Side-chain swaps in a minibinder against a Sphingomonas DUF3168 protein

The binder covered a patch of the DUF3168 domain-containing protein from Sphingomonas made up of one face of a helix and the neighbouring loops, where exposed leucines lay among acidic residues. All structures and binding changes described here were computed, and none was observed in an experiment.

Target sequence: MSASINTGVTNHDDITALRLRFLDAWDDLTPVIIPGADEADDEPATAYVVLNVFPNDEDRLTIGYQPDYEAKGIVWIDVYSPLADKDAAAWSLADRAASIFRDWRSDDGRIRCETASFRNGADEGKFMRLIVNLAYRARH

Starting binder, 71 residues: HDLFAEYERLRARLIAARLNGDVEAFRRIVRDAVERRPEFAEVFAALGFDESKGNYRFNLSSRGFRRALEQ

On the binder's first helix, Ile15 and Leu19 lay against target Leu23, with Leu19 also reaching target Arg19 and Leu20. Binder Arg11 paired with target Asp24 and Asp27, and binder Arg18 with target Asp38. A binder loop and the start of helix 4, spanning Arg57 to Arg63, met target Asp27, Asp28 and Asp41. Each variant was made from, and compared with, the best design so far, called the working design.

1. Glu8Leu/Ile15Leu/Ala68Leu changed one interface residue, Ile15, which rested on target Leu23, and two that had no steady contact. Next to the starting design, the variant was predicted to bind better, and it became the working design. Leu15 still met target Leu23, while Leu8 and Leu68 stayed clear of the target. Binder Arg57 gained contact with target Asp38, and a hydrogen bond to target Asp27 passed from binder Ser61 to Ser62. Leucine generally suits helices, but no single swap could be credited.

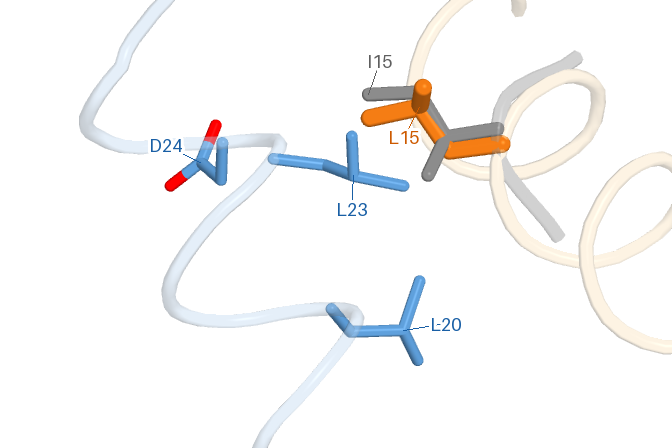
Ile15Leu near target Leu20, Leu23 and Asp24, with the old side chain gray, the new one orange and target residues blue. In every panel, a dashed line is a polar contact in that particular model; a bond that most other predictions lack is treated as absent in the text.

2. Leu19Val shortened a helix 1 side chain that touched target Arg19, Leu20 and Leu23. Modelled with the target, the variant seemed a stronger binder, and the swap was carried forward. Val19 gave up target Leu23, kept the other two contacts and formed a backbone hydrogen bond to target Arg19. Binder Leu15 now reached target Asp24, and binder Arg18 reached target Leu23. The smaller side chain probably let the helix settle closer.

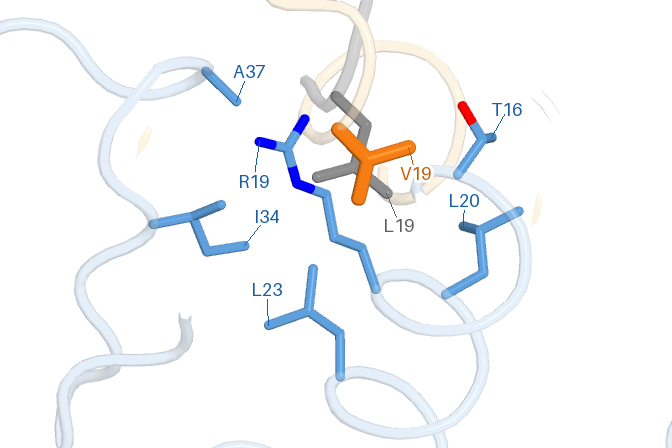
Leu19Val among target Thr16, Arg19, Leu20 and Leu23.

3. Tyr56Asn replaced a loop aromatic that only grazed target Ala37, Asp38 and Glu39. The predicted outcome was essentially no change, and the working design stood. Asn56 still brushed the two acids. Binder Val23 gained contact with target Glu39, while binder Arg11 lost its hydrogen bond to the backbone of target Leu23. The ring apparently contributed little.

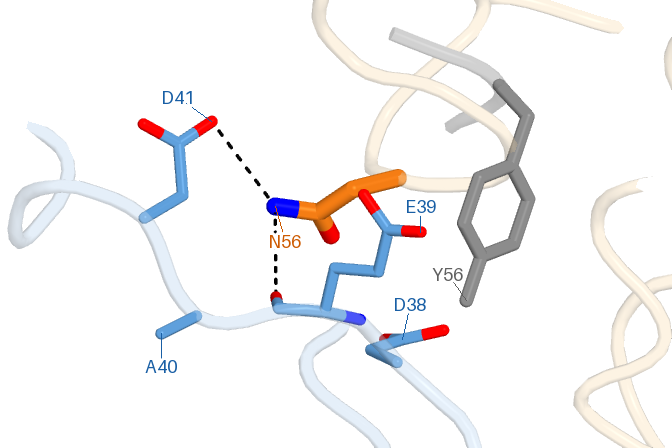
Tyr56Asn beside target Asp38, Glu39 and Asp41, with the old binder laid onto the new pose.

4. Val19Met/Asn59Ala altered the valine lying against target Arg19 and Leu20 and a loop asparagine resting on target Asp28. Recognition of the target was predicted to deteriorate sharply, and neither swap was kept. The binder could no longer be placed reliably. Methionine may have crowded a site where valine had outdone leucine, but the shortened residue 59 could also have been responsible.

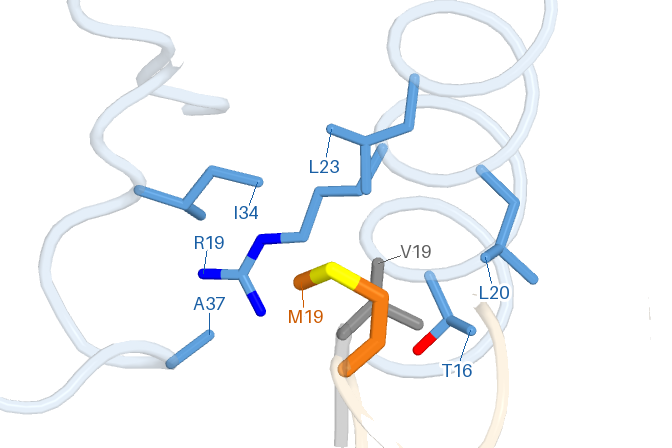
Val19Met facing target Arg19, Leu20 and Leu23.

5. Arg11Gln removed a helix 1 arginine that formed salt bridges with target Asp24 and Asp27 and hydrogen bonds to the backbone of target Leu23 and Asp24. The modelled binder was likely far looser than the working design and was set aside. No dependable complex emerged. Glutamine can donate hydrogen bonds, but it is shorter and uncharged, so this acidic pair seemed to need arginine's reach, its charge or both.

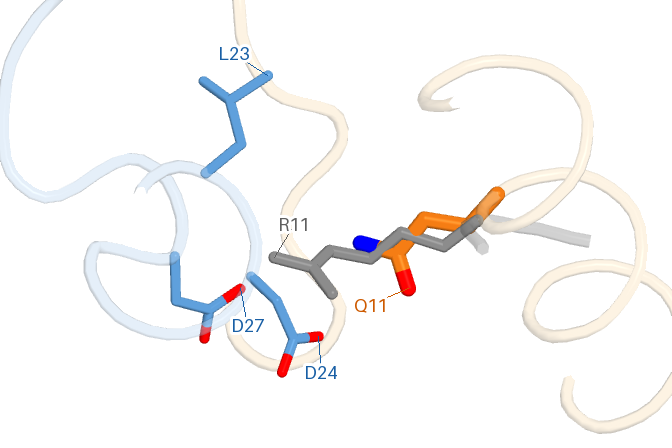
Arg11Gln next to target Leu23, Asp24 and Asp27.

6. Val19Ala/Ser61Thr trimmed the residue facing target Arg19 and Leu20 and enlarged a loop serine touching target Asp27. The change was about neutral for predicted binding and was not adopted. Ala19 retained valine's contacts and added target Thr16, while Thr61 hydrogen-bonded to both the side chain and backbone of target Asp27. Binder Arg27 paired with target Glu39, and binder Arg11 lost its bond to target Leu23. Both positions seemed to accept these small residues, although the extra contacts brought no net gain.

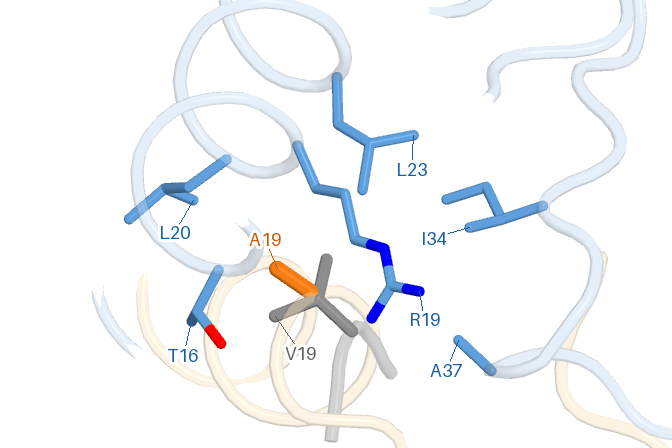
Val19Ala near target Thr16, Arg19 and Leu20.

7. Arg11Leu/Asn20Glu/Ser61Thr changed the arginine bridging target Asp24 and Asp27, a helix 1 asparagine skimming target His12 and Thr16, and the serine on target Asp27. Relative to the working design, the variant was predicted to bind far worse, and it was discarded. Its position on the target was uncertain. Thr61 had been tolerated in variant 6, whereas losing Arg11 had been enough in variant 5, making Leu11 the likeliest cause. The effect of Glu20 could not be separated.

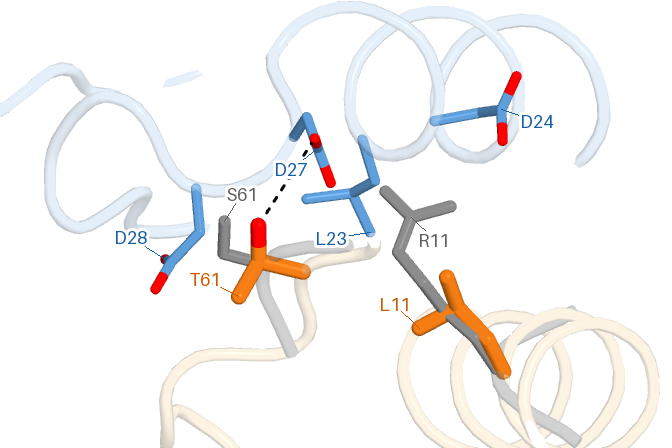
Arg11Leu and Ser61Thr with target Leu23, Asp24, Asp27 and Asp28.

8. Asn59Ala/Ser61Ala stripped the polar groups from two loop residues that lay against target Asp28 and Asp27, respectively. In the modelled complex the variant appeared a weaker binder, so both original residues stayed. Ala59 scarcely reached target Asp28, and Ala61 touched that residue instead of Asp27. Binder Arg11 lost its bond to target Leu23, and binder Arg57 its contact with target Asp38. Small polar side chains probably suited these aspartates better than methyl groups did, though neither swap was tested alone.

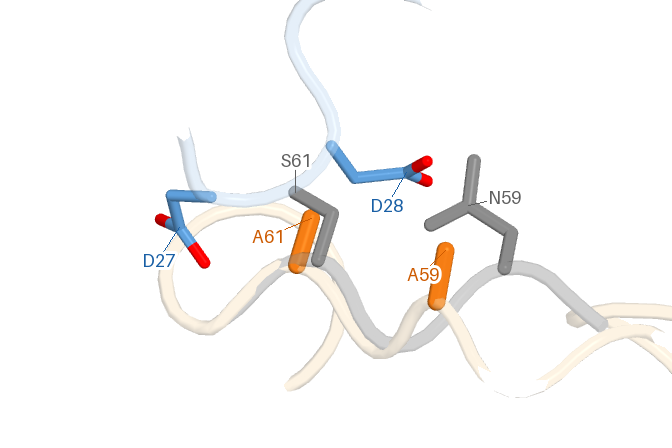
Asn59Ala and Ser61Ala opposite target Asp27 and Asp28.

9. Leu15Met/Arg18His acted on helix 1, where Leu15 contacted target Leu23 and Asp24. Arg18 touched target Leu23, hydrogen-bonded to the backbone of target Val32 and formed a salt bridge with target Asp38. The computed outcome was a large loss of engagement, and the pair was dropped. No trustworthy arrangement of the two proteins was found. Histidine, shorter and mostly uncharged, probably could not span arginine's partners, although Met15 may have contributed.

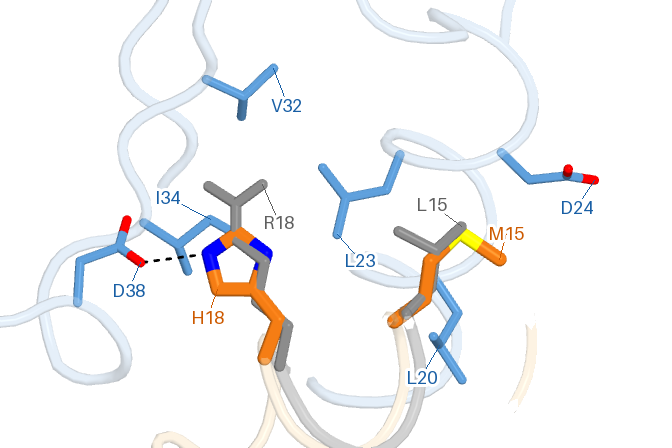
Leu15Met and Arg18His with target Leu23, Asp24, Val32 and Asp38.

10. Val19Gln/Arg57Glu replaced the valine on target Arg19 and Leu20 and a loop arginine that touched target Asp38 and formed a salt bridge with target Asp41. Recognition was expected to deteriorate greatly, and the working design was retained. The binding mode could not be defined. A polar amide beside a leucine and a carboxylate among acids were both plausible liabilities, which this variant could not distinguish.

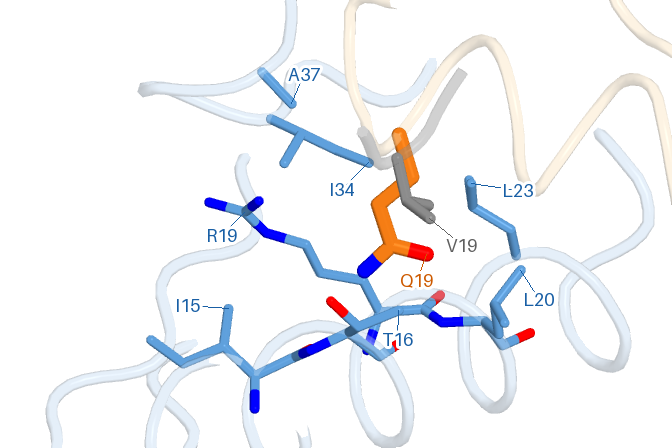
Val19Gln near target Arg19, Leu20 and Leu23, with the variant laid onto the earlier design's pose.

11. Arg57Glu alone reversed the charge facing target Asp38 and Asp41. By prediction, this binder was far looser than the working design, and it was not kept. Again no reliable complex formed, probably because the glutamate was repelled by the acidic loop. This swap was sufficient to account for variant 10, leaving the effect of Gln19 unknown.

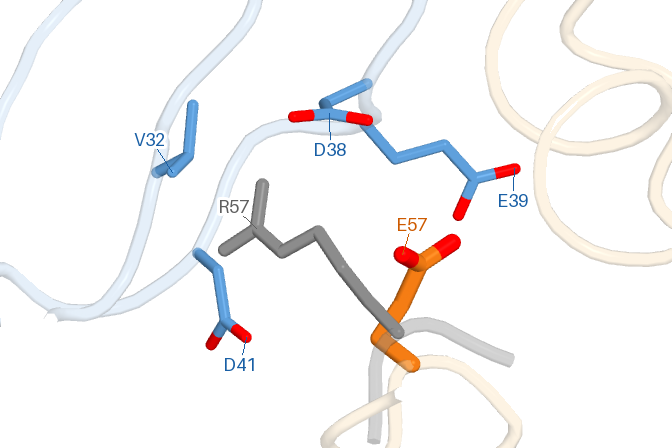
Arg57Glu near target Asp38, Glu39 and Asp41, with the variant laid onto the earlier design's pose.

12. Leu15Phe/Arg57Pro exchanged the leucine on target Leu23 and Asp24 and the arginine on target Asp38 and Asp41. The change was roughly neutral for modelled binding, and the working design remained. Phe15 touched only target Leu23, and Pro57 made no lasting contact. Binder Ser61 gained target Asp28, while the hydrogen bonds from binder Leu60 to target Asp28 and binder Arg11 to target Leu23 disappeared. Unless Phe15 compensated, the salt bridge at 57 was dispensable, suggesting that glutamate had done its harm mainly through repulsion.

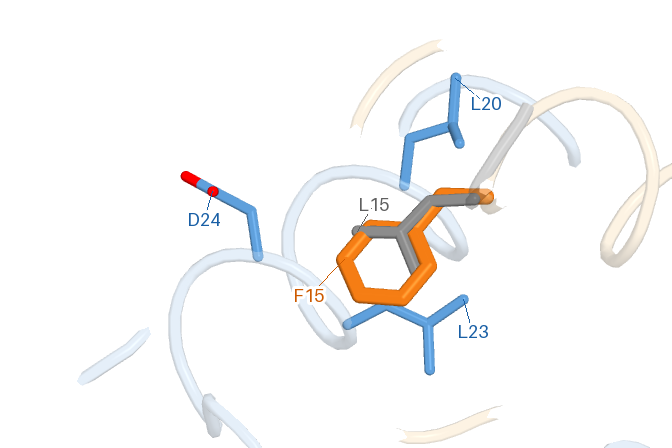
Leu15Phe beside target Leu20, Leu23 and Asp24.

13. Arg63Lys/Gly64Leu lay in helix 4, where Arg63 by now only brushed target Asp27 and Gly64 had no steady partner. Against the working design, the variant was predicted to bind better, and both swaps were carried forward. Lys63 was just as marginal, and Leu64 made no stable contact, so the contacts did not explain the gain. Replacing a flexible glycine may have steadied the helix, but that swap was not isolated.

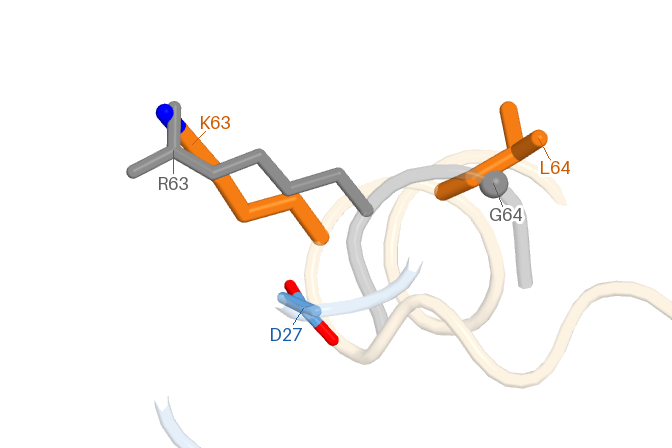
Arg63Lys and Gly64Leu near target Asp27.

14. Ser62Val changed a helix 4 residue that hydrogen-bonded to target Asp27 through both its backbone and its hydroxyl. Modelled in the complex, the variant seemed no different as a binder, and serine was retained. Val62 preserved only the backbone bond, which suggested that the hydroxyl added little.

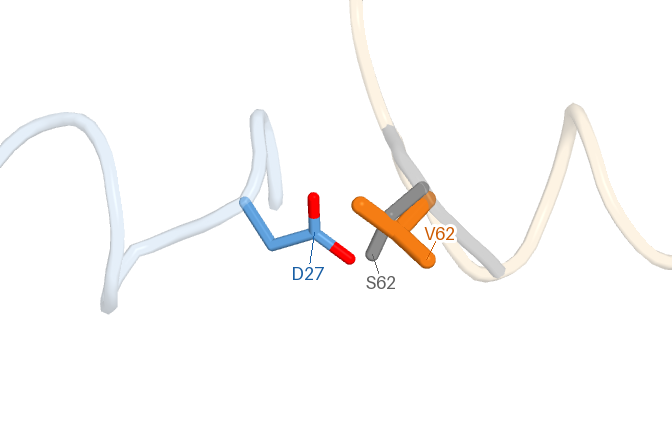
Ser62Val next to target Asp27.

15. Arg11Thr/Asn59His replaced the arginine engaging target Leu23, Asp24 and Asp27 and the asparagine on target Asp28. The predicted outcome was a severe loss, and neither swap was adopted. The binder found no well-defined position. As with glutamine and leucine, an uncharged residue at 11 presumably left the aspartates without a partner, obscuring any effect of His59.

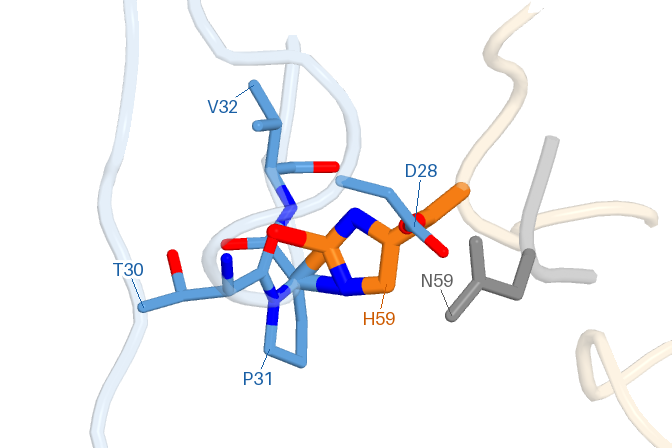
Asn59His with target Asp28, Thr30, Pro31 and Val32.

16. Leu60Phe enlarged a loop residue whose only contact was a backbone hydrogen bond to target Asp28. Recognition was predicted to deteriorate markedly, and leucine stayed. Phe60 kept that bond and also pressed against target Asp28, while binder Tyr56 gained contacts with target Ile33, Asp38 and Asp41. However, binder Arg57 lost target Asp38, and binder Arg11 its bond to target Leu23, a loss that neutral variants had shared. The ring may have displaced the loop, and the added contacts evidently did not mean a better fit.

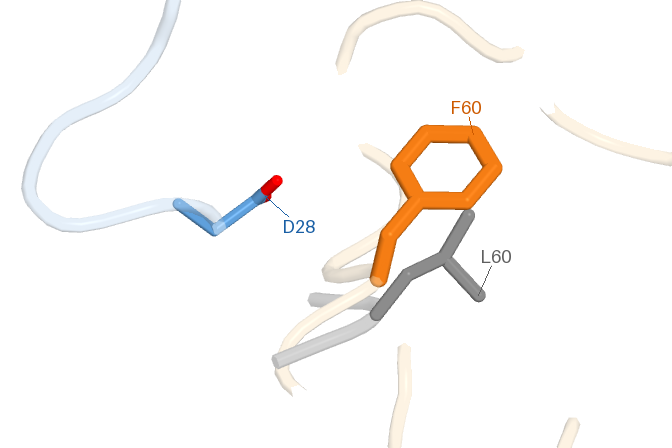
Leu60Phe beside target Asp28.

17. Ala16Leu/Leu60Phe combined the same loop swap, at the residue bonded to target Asp28, with enlargement of a helix 1 alanine that grazed target Leu20. The computed binder was likely looser than the working design and was set aside. Leu16 only skimmed target Thr16 and Leu20, and Phe60 again lay on target Asp28. Binder Val19 gained target Leu23 and binder Tyr56 gained target Asp41, but the same Arg11 and Arg57 contacts were lost, along with that of binder Ser61 to target Asp27. The milder decline hinted that Leu16 partly offset the phenylalanine.

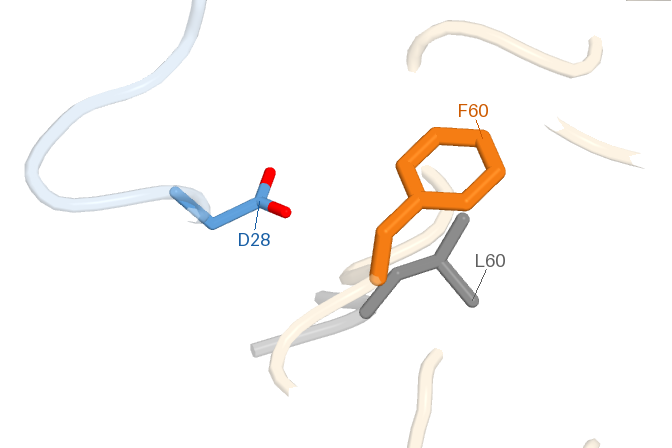
Leu60Phe, from the double variant, near target Asp28.

The best design overall was variant 13, carrying Glu8Leu/Ile15Leu/Leu19Val/Arg63Lys/Gly64Leu/Ala68Leu. It was predicted to bind far better than the starting design, with a confidently modelled interface.

Final sequence: HDLFAEYLRLRARLLAARVNGDVEAFRRIVRDAVERRPEFAEVFAALGFDESKGNYRFNLSSKLFRRLLEQ

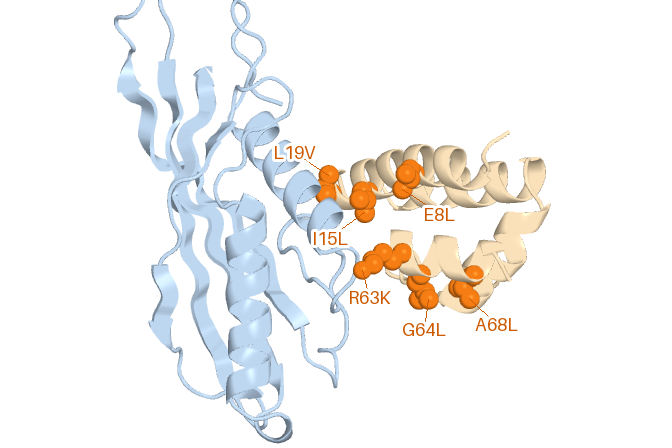
The whole final complex, with the target pale blue, the binder pale orange and side chains that differ from the start as orange spheres.

For this target, the predictions favored a compact hydrophobic contact flanked by arginines. Binder Arg11, facing target Asp24 and Asp27, had the clearest support. Binder Arg18, reaching target Val32 and Asp38, also appeared important, although it was never changed alone. Position 15 suited a hydrophobic residue such as leucine against target Leu23, and position 19 a small one, valine or perhaps alanine, against target Arg19 and Leu20.

Along target Asp27 and Asp28, the predictions favored small polar residues at binder positions 59 and 61, with backbone hydrogen bonds from 60 and 62. The features to avoid were an uncharged residue at 11, an acid at 57, phenylalanine at 60, alanine at both 59 and 61, and probably a long side chain at 19.